# Side-chain replacements in an Fv against a Thermodesulfobacteriota transcriptional regulator

The starting design was an antibody Fv modelled against a transcriptional regulator from Thermodesulfobacteriota, possibly just one domain of that protein. Nothing here was measured: every structure and every effect on binding is a prediction.

Target sequence: MSQRAVEHCIGRLITDDQFRRMAGVSLSRACLQAGIDLTPAEINLLSLLDLGSLAQVSLCLDPGLHRTARRVGQ

Starting design: VH: QVQLQQPGTELVKPGASVKLSCKASGYDFNMHEMHWVKQRPGQGLEWIGHILALLDLINYNEKFKRMATLTVDKSSSTAYMQLSSLTSEDSAVYYCARAKAGMAGAMDYWGQGTSVTVSS VL: EIQMTQTTSSLSASLGDRVTISCRASQDILEYLNWYQQKPDGTVKLLIYYTDVLYSGVPSRFSGSGSGTDYSLTISNLEQEDIATYFCQQKLSLVATFGGGTKLEIK

Numbering runs sequentially along each chain. Binder residues carry a VH or VL label, and unlabelled residues belong to the target.

The Fv sat on a mostly helical surface, with VL supplying most of the contacts. VL Glu31 and VL Asp52 formed salt bridges with Arg21, and VL Lys91 paired with Asp50 in a target loop. VL Leu30, VL Tyr32 and VL Leu92 covered the helical stretch from Leu51 to Leu59, while VH Met31 and VH Leu52 met around Leu48.

## VL Y49N

This framework replacement was predicted to weaken binding. VL Tyr49 had only grazed Gly24 and Val25, and the shorter asparagine made no lasting contact. Next door, VL Tyr50 traded its packing on Arg21 for a backbone hydrogen bond to it and packing on Gly24, while VL Tyr32 gained a hydrogen bond to Arg20. The lost ring may have helped position its neighbours. The starting Fv remained the working design.

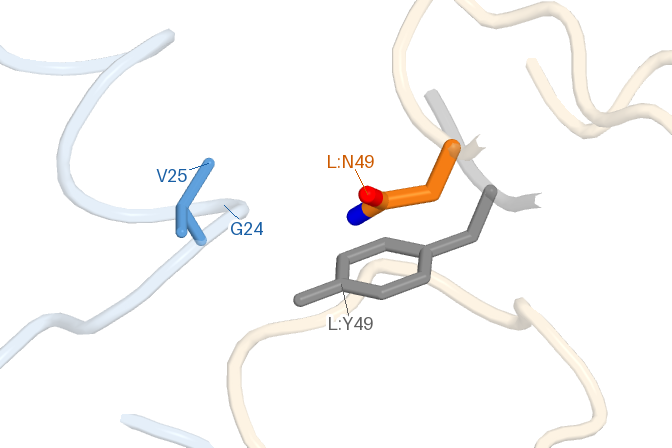
VL Y49N beside Gly24 and Val25, with the old side chain in gray, the new one in orange and target residues in blue. Only one of the repeated predictions is pictured each time, with dashes for its possible hydrogen bonds; some don't hold up in repeat predictions, and the text doesn't count them.

## VH A101V

Valine at this CDR-H3 position was also expected to weaken binding, and was dropped. VH Ala101 had lightly touched Ser47 and Leu48. The candidate gave no reliable pose, so crowding by the branched side chain is only a guess.

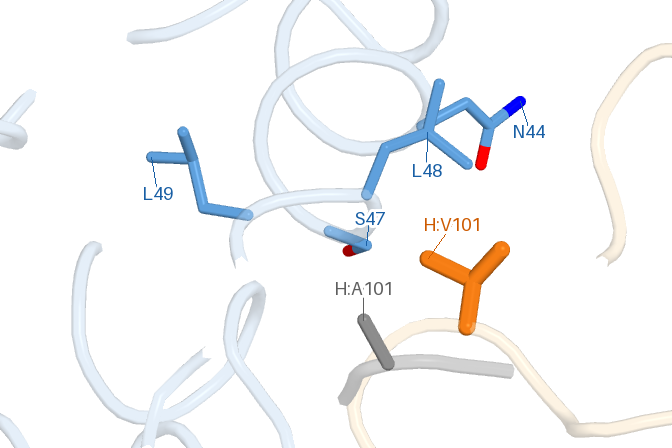
VH A101V laid onto the earlier design's pose, near Asn44, Ser47, Leu48 and Leu49.

## VL Y32F

Removing this CDR-L1 hydroxyl was predicted to strengthen binding, and the candidate became the working design. Phenylalanine lost the tyrosine's hydrogen bond to the Leu51 backbone but kept the packing on Leu51, Gly52 and Ala55. VL Tyr50 also gained a backbone hydrogen bond to Arg21 and packing on Gly24. A hydroxyl must shed water to enter an interface, and on this nonpolar patch its bond may not have repaid that cost.

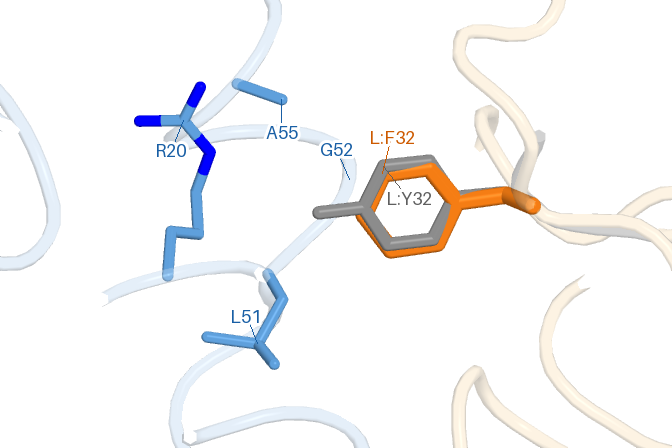
VL Y32F with Arg20, Leu51, Gly52 and Ala55.

## VH A101L and VL Y49L

Together, these leucines weakened predicted binding and were discarded. VH Leu101 packed against Ser47 and Leu48, which alanine had only brushed. VL Leu49 kept a faint touch on Gly24 but lost the tyrosine's on Val25. Added contact was therefore no guarantee of improvement, though neither replacement could be blamed individually.

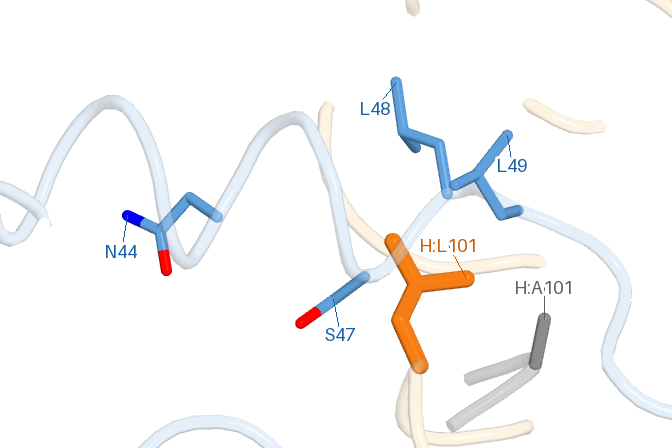
VH A101L with Asn44, Ser47, Leu48 and Leu49.

## VL F32V and VL L92F

This pair was predicted to weaken binding greatly and was not kept. VL Val32 scarcely reached Gly52, giving up the ring's packing. In CDR-L3, VL Leu92 had rested on Gly52 and Gln56, whereas phenylalanine lay against Ala55, Gln56 and Leu59, with a backbone hydrogen bond to Gln56. VL Leu94 also lost contact with Asp50. Uncovering Gly52 from both sides was a plausible cause.

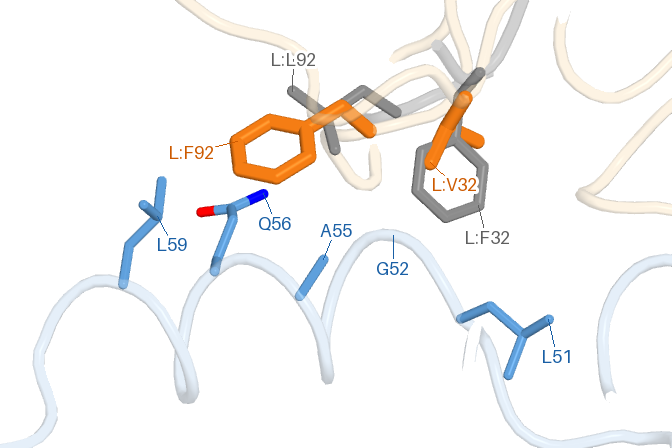
VL L92F and VL F32V with Leu51, Gly52, Ala55, Gln56 and Leu59.

## VL E31Y

Predicted binding stayed about the same with tyrosine at this CDR-L1 position, so the working design kept its glutamate. The salt bridge to Arg21 gave way to packing on the same residue. Exposed salt bridges often contribute little because water competes for both charges, which could explain the even trade.

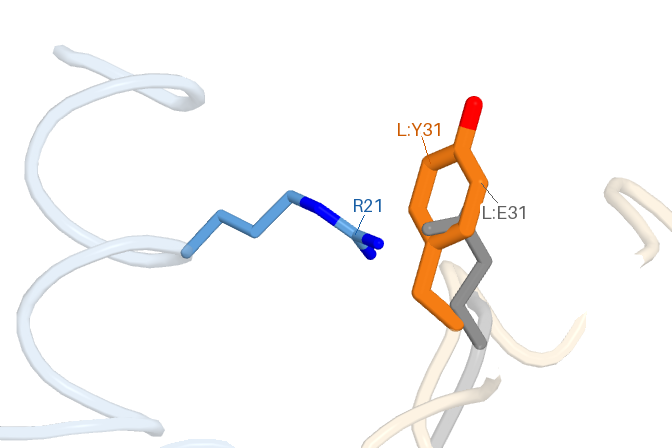
VL E31Y beside Arg21.

## VL Y50E

This CDR-L2 replacement was computed to weaken binding and was set aside. Glutamate retained the backbone hydrogen bond to Arg21 and the packing on Gly24, but lost the ring's packing on Arg21 without forming a salt bridge. The arginine already had acidic partners, and apparently the ring was more useful than another negative charge.

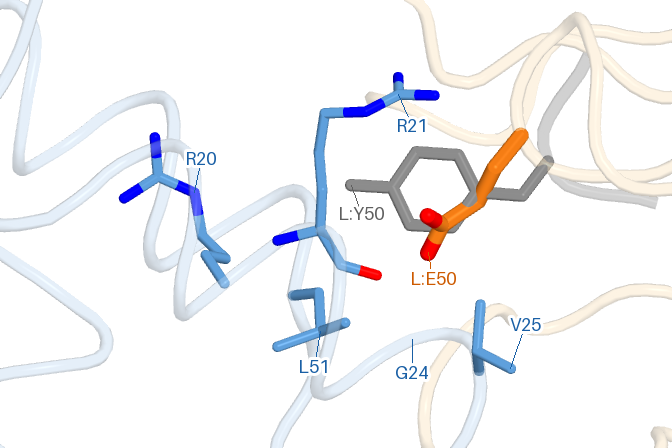
VL Y50E with Arg20, Arg21, Gly24, Val25 and Leu51.

## VL F32Y and VL T51A

Restoring the tyrosine alongside an alanine in CDR-L2 was predicted to weaken binding, and neither was retained. VL Tyr32 regained its hydrogen bond to the Leu51 backbone and packed on the same residues as phenylalanine. VL position 51 had no steady target contact either way. The result fitted the earlier preference for phenylalanine, although the alanine could have affected the loop.

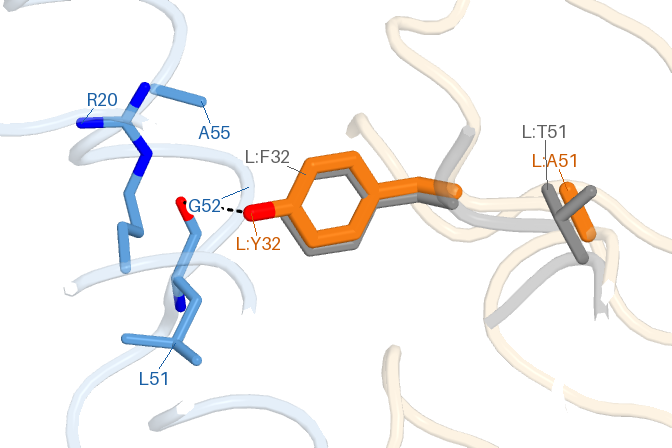
VL F32Y and VL T51A, shown with Arg20, Leu51, Gly52 and Ala55.

## VL E31L

Leucine here strengthened predicted binding and joined VL Phe32 in the working design. It exchanged the salt bridge for packing on Arg21, and VH Ala101 settled against Leu48. Arginine has a hydrocarbon stem that a nonpolar side chain can cover while its charged tip pairs elsewhere. Leucine may have fitted that stem better than tyrosine, but the contacts alone did not explain the difference.

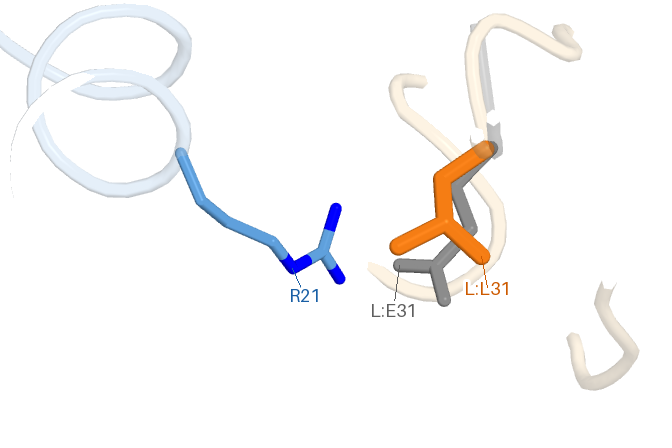
VL E31L beside Arg21.

## VL L92P

Proline was expected to weaken binding severely, and the leucine stayed. Packing on Gly52 and Gln56 disappeared, along with the backbone hydrogen bond to Gln56. A new main-chain hydrogen bond formed with Ser53 and VL Leu30 picked up Gln56, but VL Leu94 left Asp50. Proline lacks an amide hydrogen and restricts the backbone, so it probably reshaped CDR-L3.

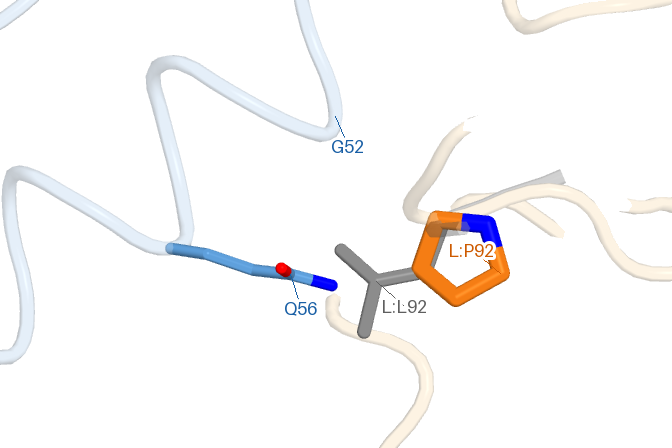
VL L92P with Gly52 and Gln56.

## VL F32T

A large weakening of binding was predicted for this candidate, which was rejected. No dependable pose emerged to show new contacts. Threonine was presumably too short and polar to cover Leu51, Gly52 and Ala55 as the ring had.

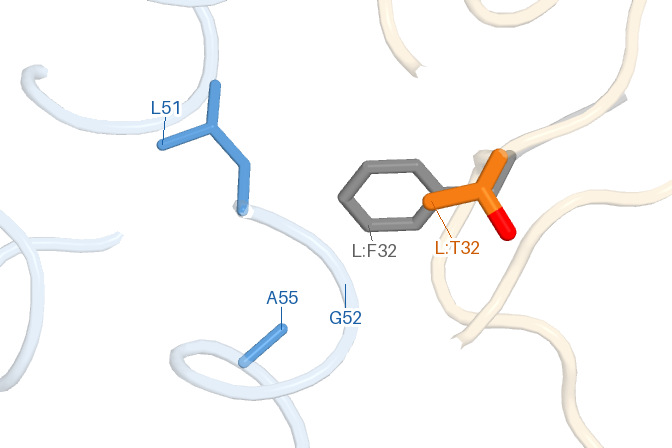
VL F32T with Leu51, Gly52 and Ala55.

## VH L54S and VL F32S

The two serines were likewise predicted to weaken binding sharply and were dropped. VH Leu54, in CDR-H2, had only skimmed Leu45 and Leu48, while VL Phe32 had been well packed. The candidate could not be placed with confidence. The threonine result made the missing ring the likelier cause, without clearing the VH replacement.

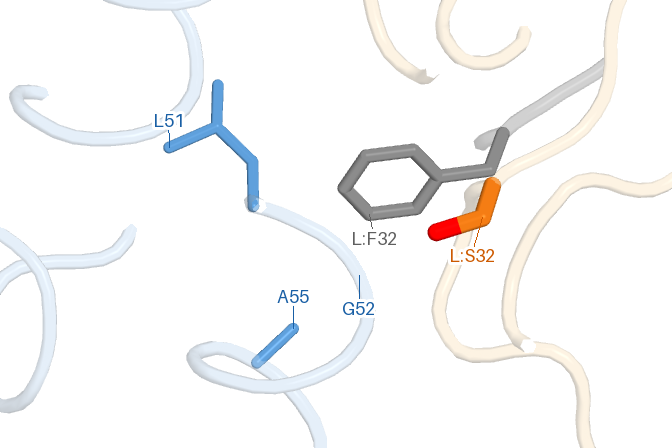
VL F32S with Leu51, Gly52 and Ala55.

## VL L31P

This replacement weakened predicted binding, so the working design kept its leucine. Proline made no sustained contact with the target. Glutamate, tyrosine and leucine had all engaged Arg21, suggesting that the position needed reach, though proline may also have strained the loop.

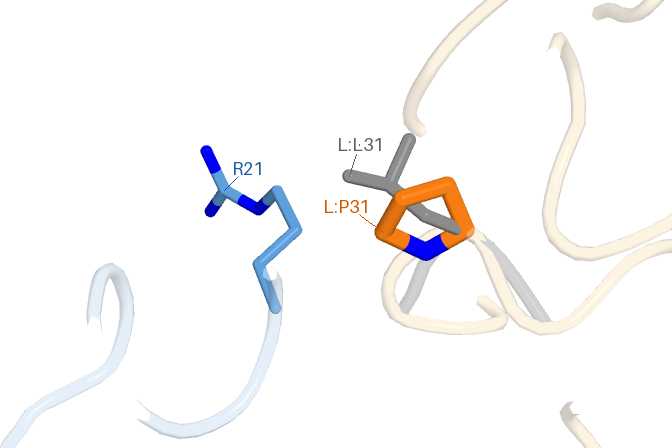
VL L31P near Arg21.

## VH G102F and VH A104P

These CDR-H3 replacements were predicted to strengthen binding, and both entered the working design. VH Gly102 had only brushed Ala23, Gly24, Val25 and Ser47. Phenylalanine packed among Leu13, Ala23, Leu27, Ser47, Leu49 and Leu51, apparently filling a largely hydrophobic pocket. VH Ala104 had grazed Gly24, whereas proline packed on Leu51 and may have stiffened the loop. Neither was tried alone, so the credit belonged to the pair.

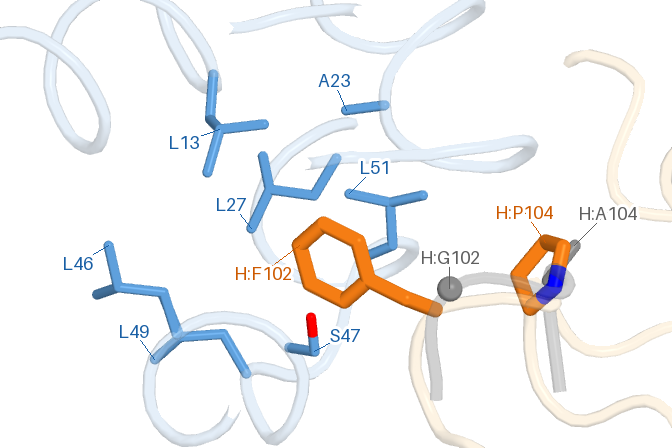
VH G102F and VH A104P with Leu13, Ala23, Leu27, Leu46, Ser47, Leu49 and Leu51.

## VL F32L and VL D52N

Binding was predicted to weaken with this pair, which was not carried forward. VL Leu32 only skimmed the patch that phenylalanine had covered. In CDR-L2, VL Asn52 reduced the salt bridge with Arg21 to a hydrogen bond. VH Lys100 gained packing on Ser47, while VH Ala101 lost it on Leu48. Looser packing, the missing charge or both could have been responsible.

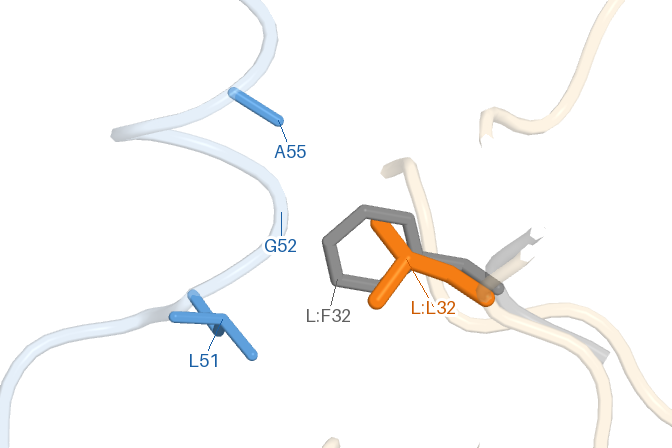
VL F32L with Leu51, Gly52 and Ala55.

## The final design and what the target wants

The best design combined VL Y32F, VL E31L, VH G102F and VH A104P. It was predicted to bind far more strongly than the start, with a confidently modelled interface.

Final design: VH: QVQLQQPGTELVKPGASVKLSCKASGYDFNMHEMHWVKQRPGQGLEWIGHILALLDLINYNEKFKRMATLTVDKSSSTAYMQLSSLTSEDSAVYYCARAKAFMPGAMDYWGQGTSVTVSS VL: EIQMTQTTSSLSASLGDRVTISCRASQDILLFLNWYQQKPDGTVKLLIYYTDVLYSGVPSRFSGSGSGTDYSLTISNLEQEDIATYFCQQKLSLVATFGGGTKLEIK

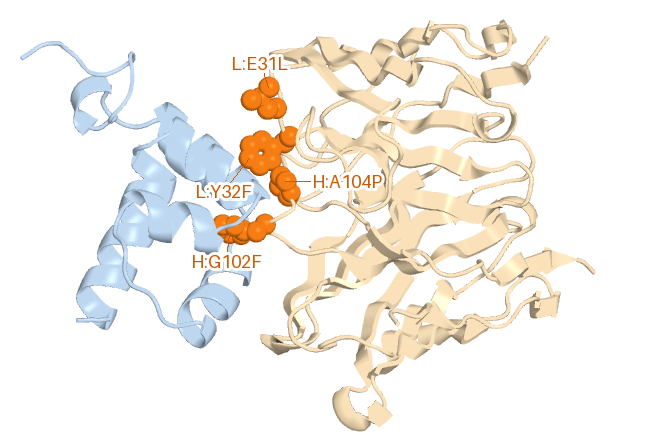
The whole final complex, with the target in pale blue, the binder in pale orange and side chains that differ from the start as orange spheres.

The predictions favored nonpolar side chains shaped to the surface around Leu51: phenylalanine at VL 32 over Leu51, Gly52 and Ala55, the VH Phe102 and VH Pro104 pair in and beside the leucine-rich pocket, and leucine at VL 92 against Gly52 and Gln56. Around Arg21, they favored packing from VL Leu31 and VL Tyr50. The best design also kept the salt bridges from VL Asp52 to Arg21 and VL Lys91 to Asp50, and the VH Met31 and VH Leu52 packing on Leu48, though none was tested in isolation.

Candidates fared worse in the predictions when they carried a smaller or more polar residue at VL 32, proline at VL 31 or VL 92, glutamate at VL 50, a smaller residue in place of VL Tyr49, or more bulk than alanine at VH 101.